The starting design is an 80-residue minibinder against the enterobacterial SSU ribosomal protein S30P, also called sigma 54 modulation protein. All structures and binding effects here come from computer models, and none has been measured.

Target sequence: MLVNITSKQMEITPAIRSHVEDRLNKLNKWQVNLINPHIVLSKEPQGFLVDATIGTPNGTLVASAKHEDMYTAINELLTKLERQLNKVQHKGEARRADHSVKESNLNLEI

Starting design: QSRRERNLAFFRANMGEDGFLGVLLRYRRANPGKFRALLREMRRRRRAGEAQEEELEHDRFTVEELEAMIDAYEAILAAQ

Co-folded model of the target and the binder:
Amino acid sequence: MLVNITSKQMEITPAIRSHVEDRLNKLNKWQVNLINPHIVLSKEPQGFLVDATIGTPNGTLVASAKHEDMYTAINELLTKLERQLNKVQHKGEARRADHSVKESNLNLEI
Amino acid sequence: QSRRERNLAFFRANMGEDGFLGVLLRYRRANPGKFRALLREMRRRRRAGEAQEEELEHDRFTVEELEAMIDAYEAILAAQ
Repeated sequence: MLVNITSKQMEITPAIRSHVEDRLNKLNKWQVNLINPHIVLSKEPQGFLVDATIGTPNGTLVASAKHEDMYTAINELLTKLERQLNKVQHKGEARRADHSVKESNLNLEI
Repeated sequence: QSRRERNLAFFRANMGEDGFLGVLLRYRRANPGKFRALLREMRRRRRAGEAQEEELEHDRFTVEELEAMIDAYEAILAAQ
């Protein structure tokens, strides 16, 4: 997956890029097309701030995380993104279940 | 809980550098054109009825409410 990664007050190493890409690839399990994902990593006096702005066909995901350890900040960001995507999955599943129940309750005759 | 009370609770919980209002303020400052596109997307989703499911975090708010919260947060930062 091609990810736009920018930084402030720090360098984006191949290891950092690989970690971000690997974590975002795990979002593929939700079967949602990620459009122009943009990650901003910022070095702060007390840690790292990581922002995400990621398009999907249904709208834009926006999240942020901060931690003294950069890899932990990235992992927390992924968790927030997964939580948002999981809401979409759960609502889709609930709608299918409701439809199934309604279909079962219909006296369908010819 | 009234809509005003829910918005105030959200504001307090999402102020701060790593809060939702922090990331949106930085986005607005760094990419004003893309931020305006986000607002247009919010209006489109609300007109289409898609915001009723609150799938996106900002679906809970009108554009006017979200901008007011971002502006209030920015004013607090400027007063420091």

The binder's second helix lies across the target's strands, placing F20, V23 and L24 on target V62, and Y27 on target T53. Binder E17 and R26 form salt bridges with target K66 and D51, respectively. The third helix meets target N58 to T60, and an acidic binder loop reaches K87, V88 and K91 on a target helix.

The first mutant changes D to K at position 18 and R to E at position 26, and may well bind far less tightly than the starting design. Binder D18 lies against target A65 and K66, while R26 pairs with target D51 and hydrogen-bonds to S64. The mutant cannot be placed reliably. Both reversals would bring like charges together, so either could be responsible.

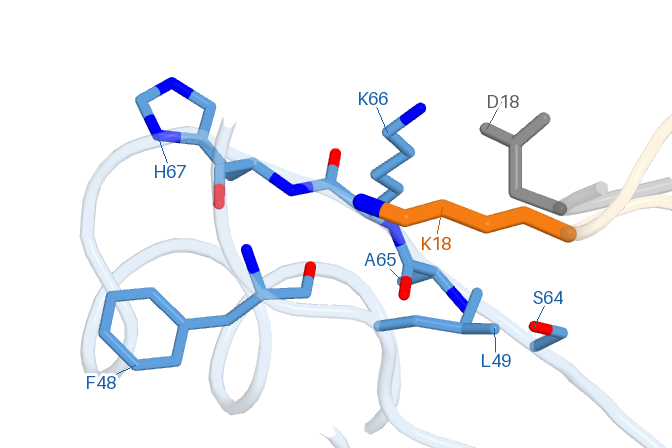
D to K at position 18, overlaid on the earlier pose, with the old side chain gray, the new one orange and target residues, including A65 and K66, blue. Dashes in these pictures mark polar contacts in a single prediction; some don't hold up in repeat predictions, and the text doesn't count them.

Should L to G at position 24 and L to R at position 38 be adopted, the target is predicted to be held far more weakly. The leucines cover target V62 and T60, respectively, and no dependable pose emerges without them. Glycine may loosen the helix, and arginine may be hard to accommodate, but their effects are not separated.

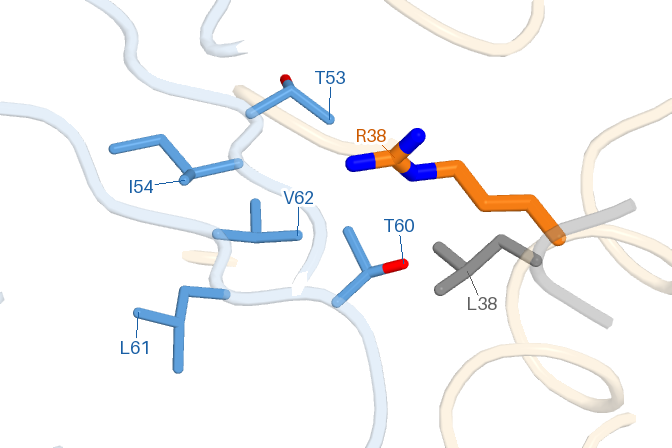
L to R at position 38, overlaid on the earlier pose near target T53, T60 and V62.

Y to M at position 27 versus the starting design gives the mutant a large advantage in predicted binding. Methionine keeps the contact with target T53 and adds H38. Binder L38 shifts from target T60 to T53, and binder L24 leaves target V62. A flexible nonpolar chain probably fits this strand surface better than a rigid ring. The edit is carried forward.

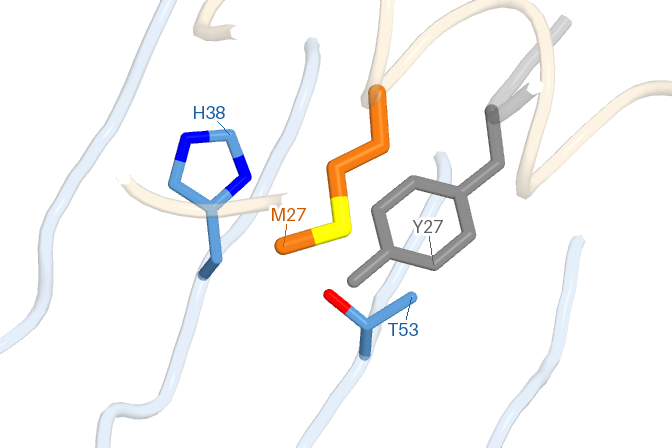
Y to M at position 27, beside target H38 and T53.

With R to L at position 45, the modelled hold is weaker than in the best design so far. Arginine rests on target N58 and G59 and hydrogen-bonds to T60. Leucine keeps the first two contacts and adds target P57, but its side chain cannot hydrogen-bond, which may explain the loss.

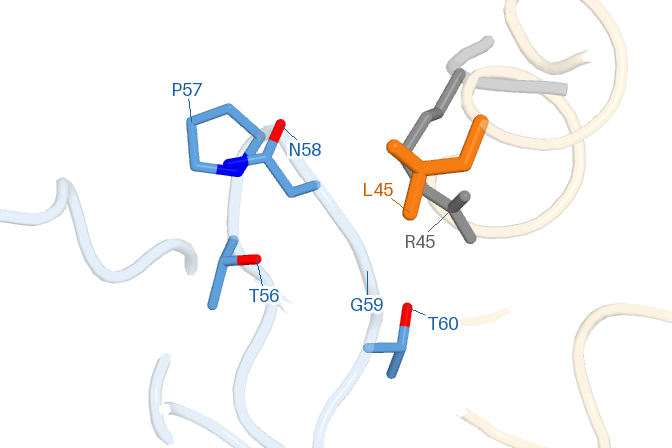
R to L at position 45, along target T56 to T60.

The mutant with D to L at position 59 is computed to be a much weaker binder than the best design so far. Aspartate touches target G59 and hydrogen-bonds to the backbone of T60. With leucine the binding arrangement is uncertain, suggesting that this spot needs a polar partner.

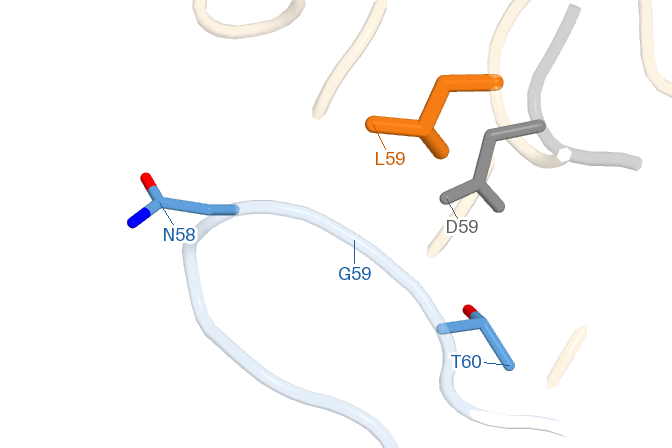
D to L at position 59, near target N58, G59 and T60.

Taken alone, V to K at position 23 may well leave binding far weaker. Valine sits among target D51, V62 and S64, and the mutant has no convincing fit. Although the target aspartate offers an opposite charge, lysine is probably too long and too costly to bury here.

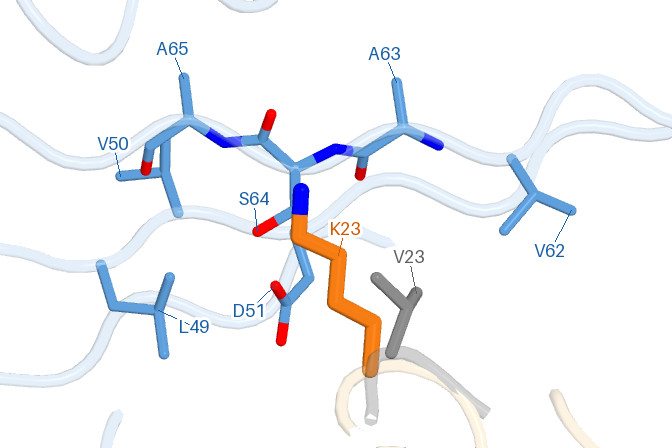
V to K at position 23, overlaid on the earlier pose near target D51, V62 and S64.

Should E to Y at position 17 and F to Y at position 20 be adopted, a much weaker hold is expected. Binder E17 touches target L49 and pairs with K66, while F20 covers target V62. Where the tyrosines would sit is unclear. Losing the salt bridge or burying a hydroxyl could outweigh any relief of repulsion between binder E17 and target E44.

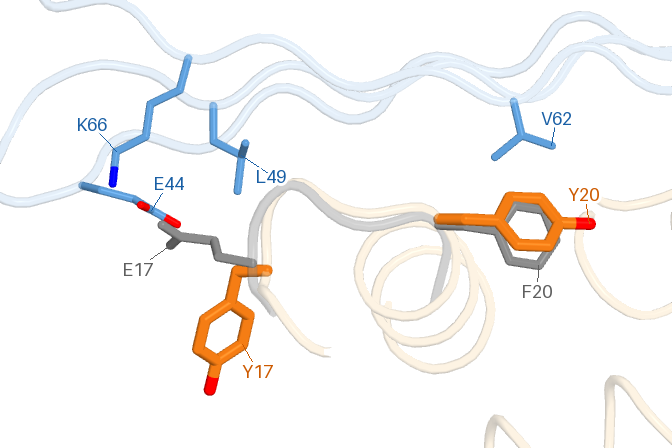
E to Y at position 17 and F to Y at position 20, overlaid on the earlier pose near target E44, L49, V62 and K66.

For L to T at position 38, the predicted advantage lies heavily with the best design so far. Leucine presses against target T53, whereas threonine only grazes target N36. Binder M27 gains contacts, but these apparently cannot make up for a shorter, more polar side chain that is also less suited to a helix.

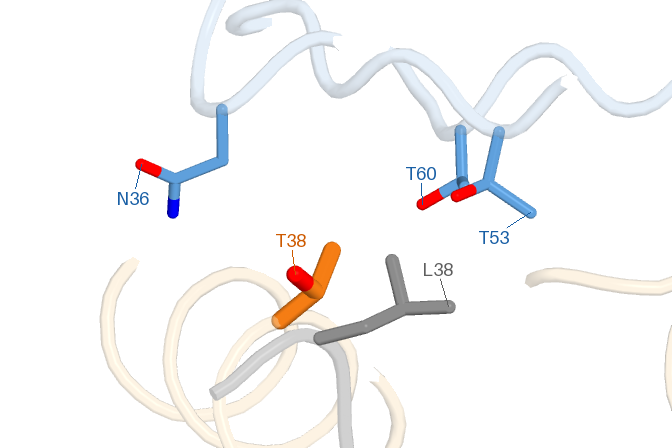
L to T at position 38, with target N36, T53 and T60.

With V to R at position 23, the binder's computed hold is far weaker. No trustworthy arrangement replaces valine's fit against target D51, V62 and S64. As with lysine, the likely problem is a long, charged side chain in a confined space.

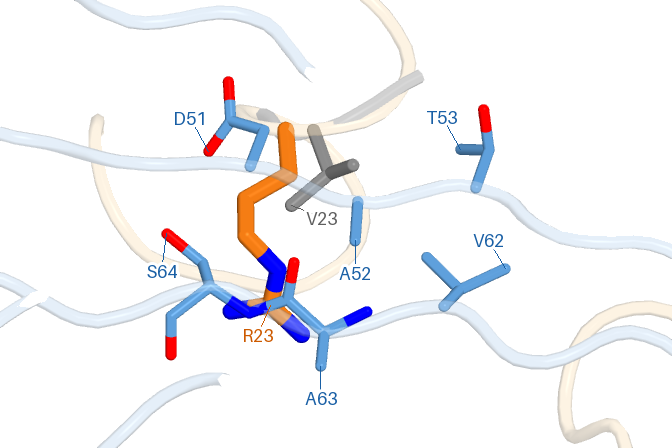
V to R at position 23, overlaid on the earlier pose near target D51, V62 and S64.

The mutant combining K to R at position 34 with L to H at position 56 is predicted to be a weaker binder. Arginine retains lysine's contacts with target N4 and H38. Histidine keeps target Q84 but gives up leucine's contacts with K87 and V88. This points toward position 56, although neither edit is tested alone.

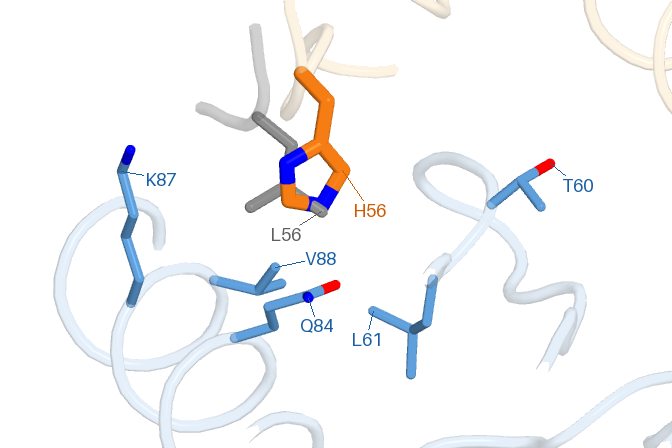
L to H at position 56, near target Q84, K87 and V88.

On its own, D to Y at position 18 may well weaken binding greatly. In the best design so far, aspartate only brushes target L49, S64 and K66, and the mutant's placement is unresolved. Such light contacts do not explain so large a loss, though charge or loop shape may matter.

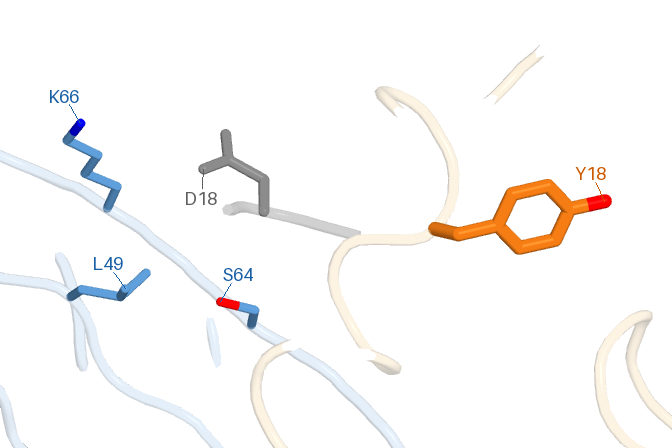
D to Y at position 18, overlaid on the earlier pose near target L49, S64 and K66.

Should A to I at position 30 and D to E at position 59 be adopted, the target is expected to be held more tightly. Isoleucine reaches target K8 and V40, where alanine touches T6. Glutamate keeps the negative charge but loses the backbone hydrogen bond, only skimming target G59 and T60. Added nonpolar contact is a plausible cause, but neither edit can be credited separately. Both are carried forward.

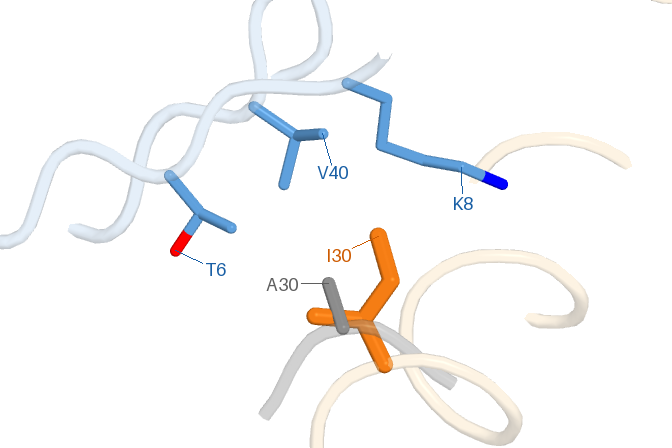
A to I at position 30, with target T6, K8 and V40.

E to D at position 55 versus the best design so far is roughly a tie in predicted binding. Both side chains touch target K87, V88 and K91, but the shorter aspartate loses the salt bridge to K91. That bridge seems to add little, at least while the charge is retained. Glutamate stays.

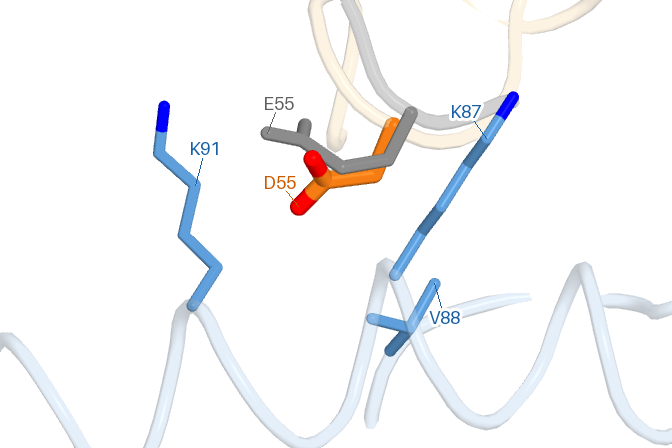
E to D at position 55, beside target K87, V88 and K91.

With M to Q at position 27 and Q to L at position 52, the modelled hold is much weaker. Binder M27 lies on target H38 and T53, while Q52 touches target V88 and hydrogen-bonds to K91. The mutant yields no reliable pose. The loss could come from making the first site polar, removing the hydrogen bond at the second, or both.

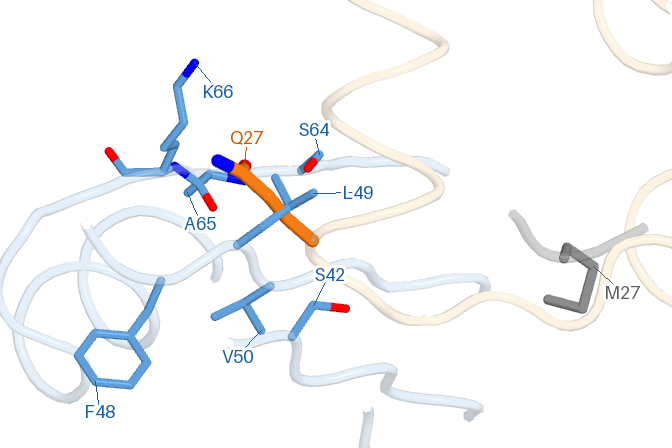
M to Q at position 27, overlaid on the earlier pose, with target residues including L49, S64 and K66.

The mutant with L to Y at position 56 is computed to be a stronger binder than the best design so far. Leucine touches target G59, Q84 and V88. Tyrosine leaves Q84, adds target N58, T60 and L61, and hydrogen-bonds to target T56. It appears to fill the space between the target's turn and helix while offering a polar group. Binder K34 also gains hydrogen bonds to target H38 and T53. The edit is carried forward.

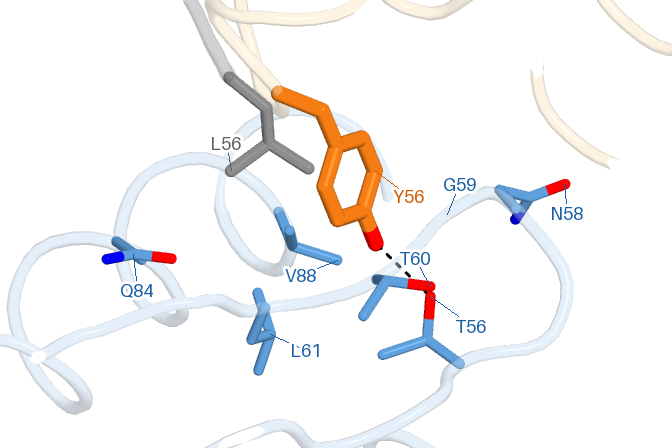
L to Y at position 56, among target T56, N58 to L61, Q84 and V88.

Taken together, V to A at position 23 and Y to L at position 56 may well weaken binding. Alanine keeps target D51 but loses V62 and S64. Leucine returns to target G59, Q84 and V88, without the hydrogen bond to T56. Undoing the tyrosine could account for the result, so alanine's share is uncertain.

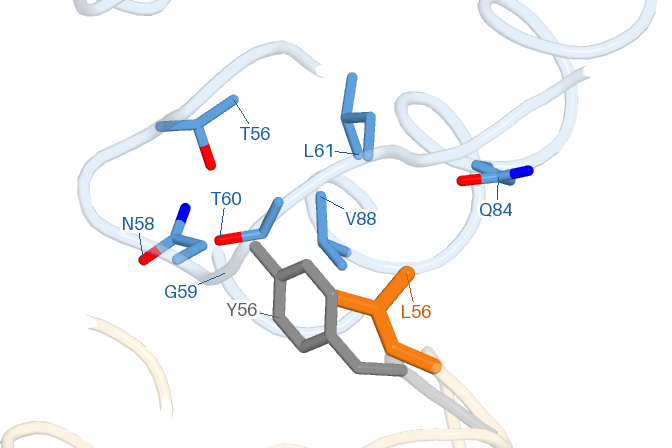
Y to L at position 56, with target T56, G59, Q84 and V88.

The best design overall carries Y to M at position 27, A to I at position 30, L to Y at position 56 and D to E at position 59. Its interface is modelled with confidence, and its predicted binding is far better than that of the starting design.

Final design: QSRRERNLAFFRANMGEDGFLGVLLRMRRINPGKFRALLREMRRRRRAGEAQEEEYEHERFTVEELEAMIDAYEAILAAQ

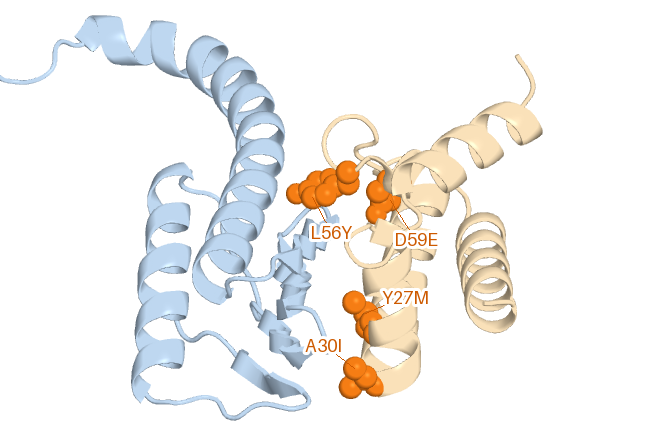
The final complex, with the target pale blue, the binder pale orange and the side chains that differ from the start as orange spheres.

The predictions favor a binder that covers the target's strands around T53 and V62 with well-fitted nonpolar side chains: compact valine at position 23, flexible methionine at 27 and leucine at 38, alongside F20. At position 56 they favor tyrosine, which both packs and hydrogen-bonds between the target's turn and helix. Binder I30 and E59 are supported only as a pair, and neither is a main contact in the final complex.

Around this core, the favored design matches the target's charges, with binder E17, D18 and E54 facing target K66, K80 and K91, and binder R26 facing target D51. It also keeps arginine at position 45 and an acidic residue at 55, where either length serves. The predictions argue against long positive side chains at position 23, threonine at 38, tyrosine at 18, leucine at 45 or 59, and reversing the charges at 18 and 26 together.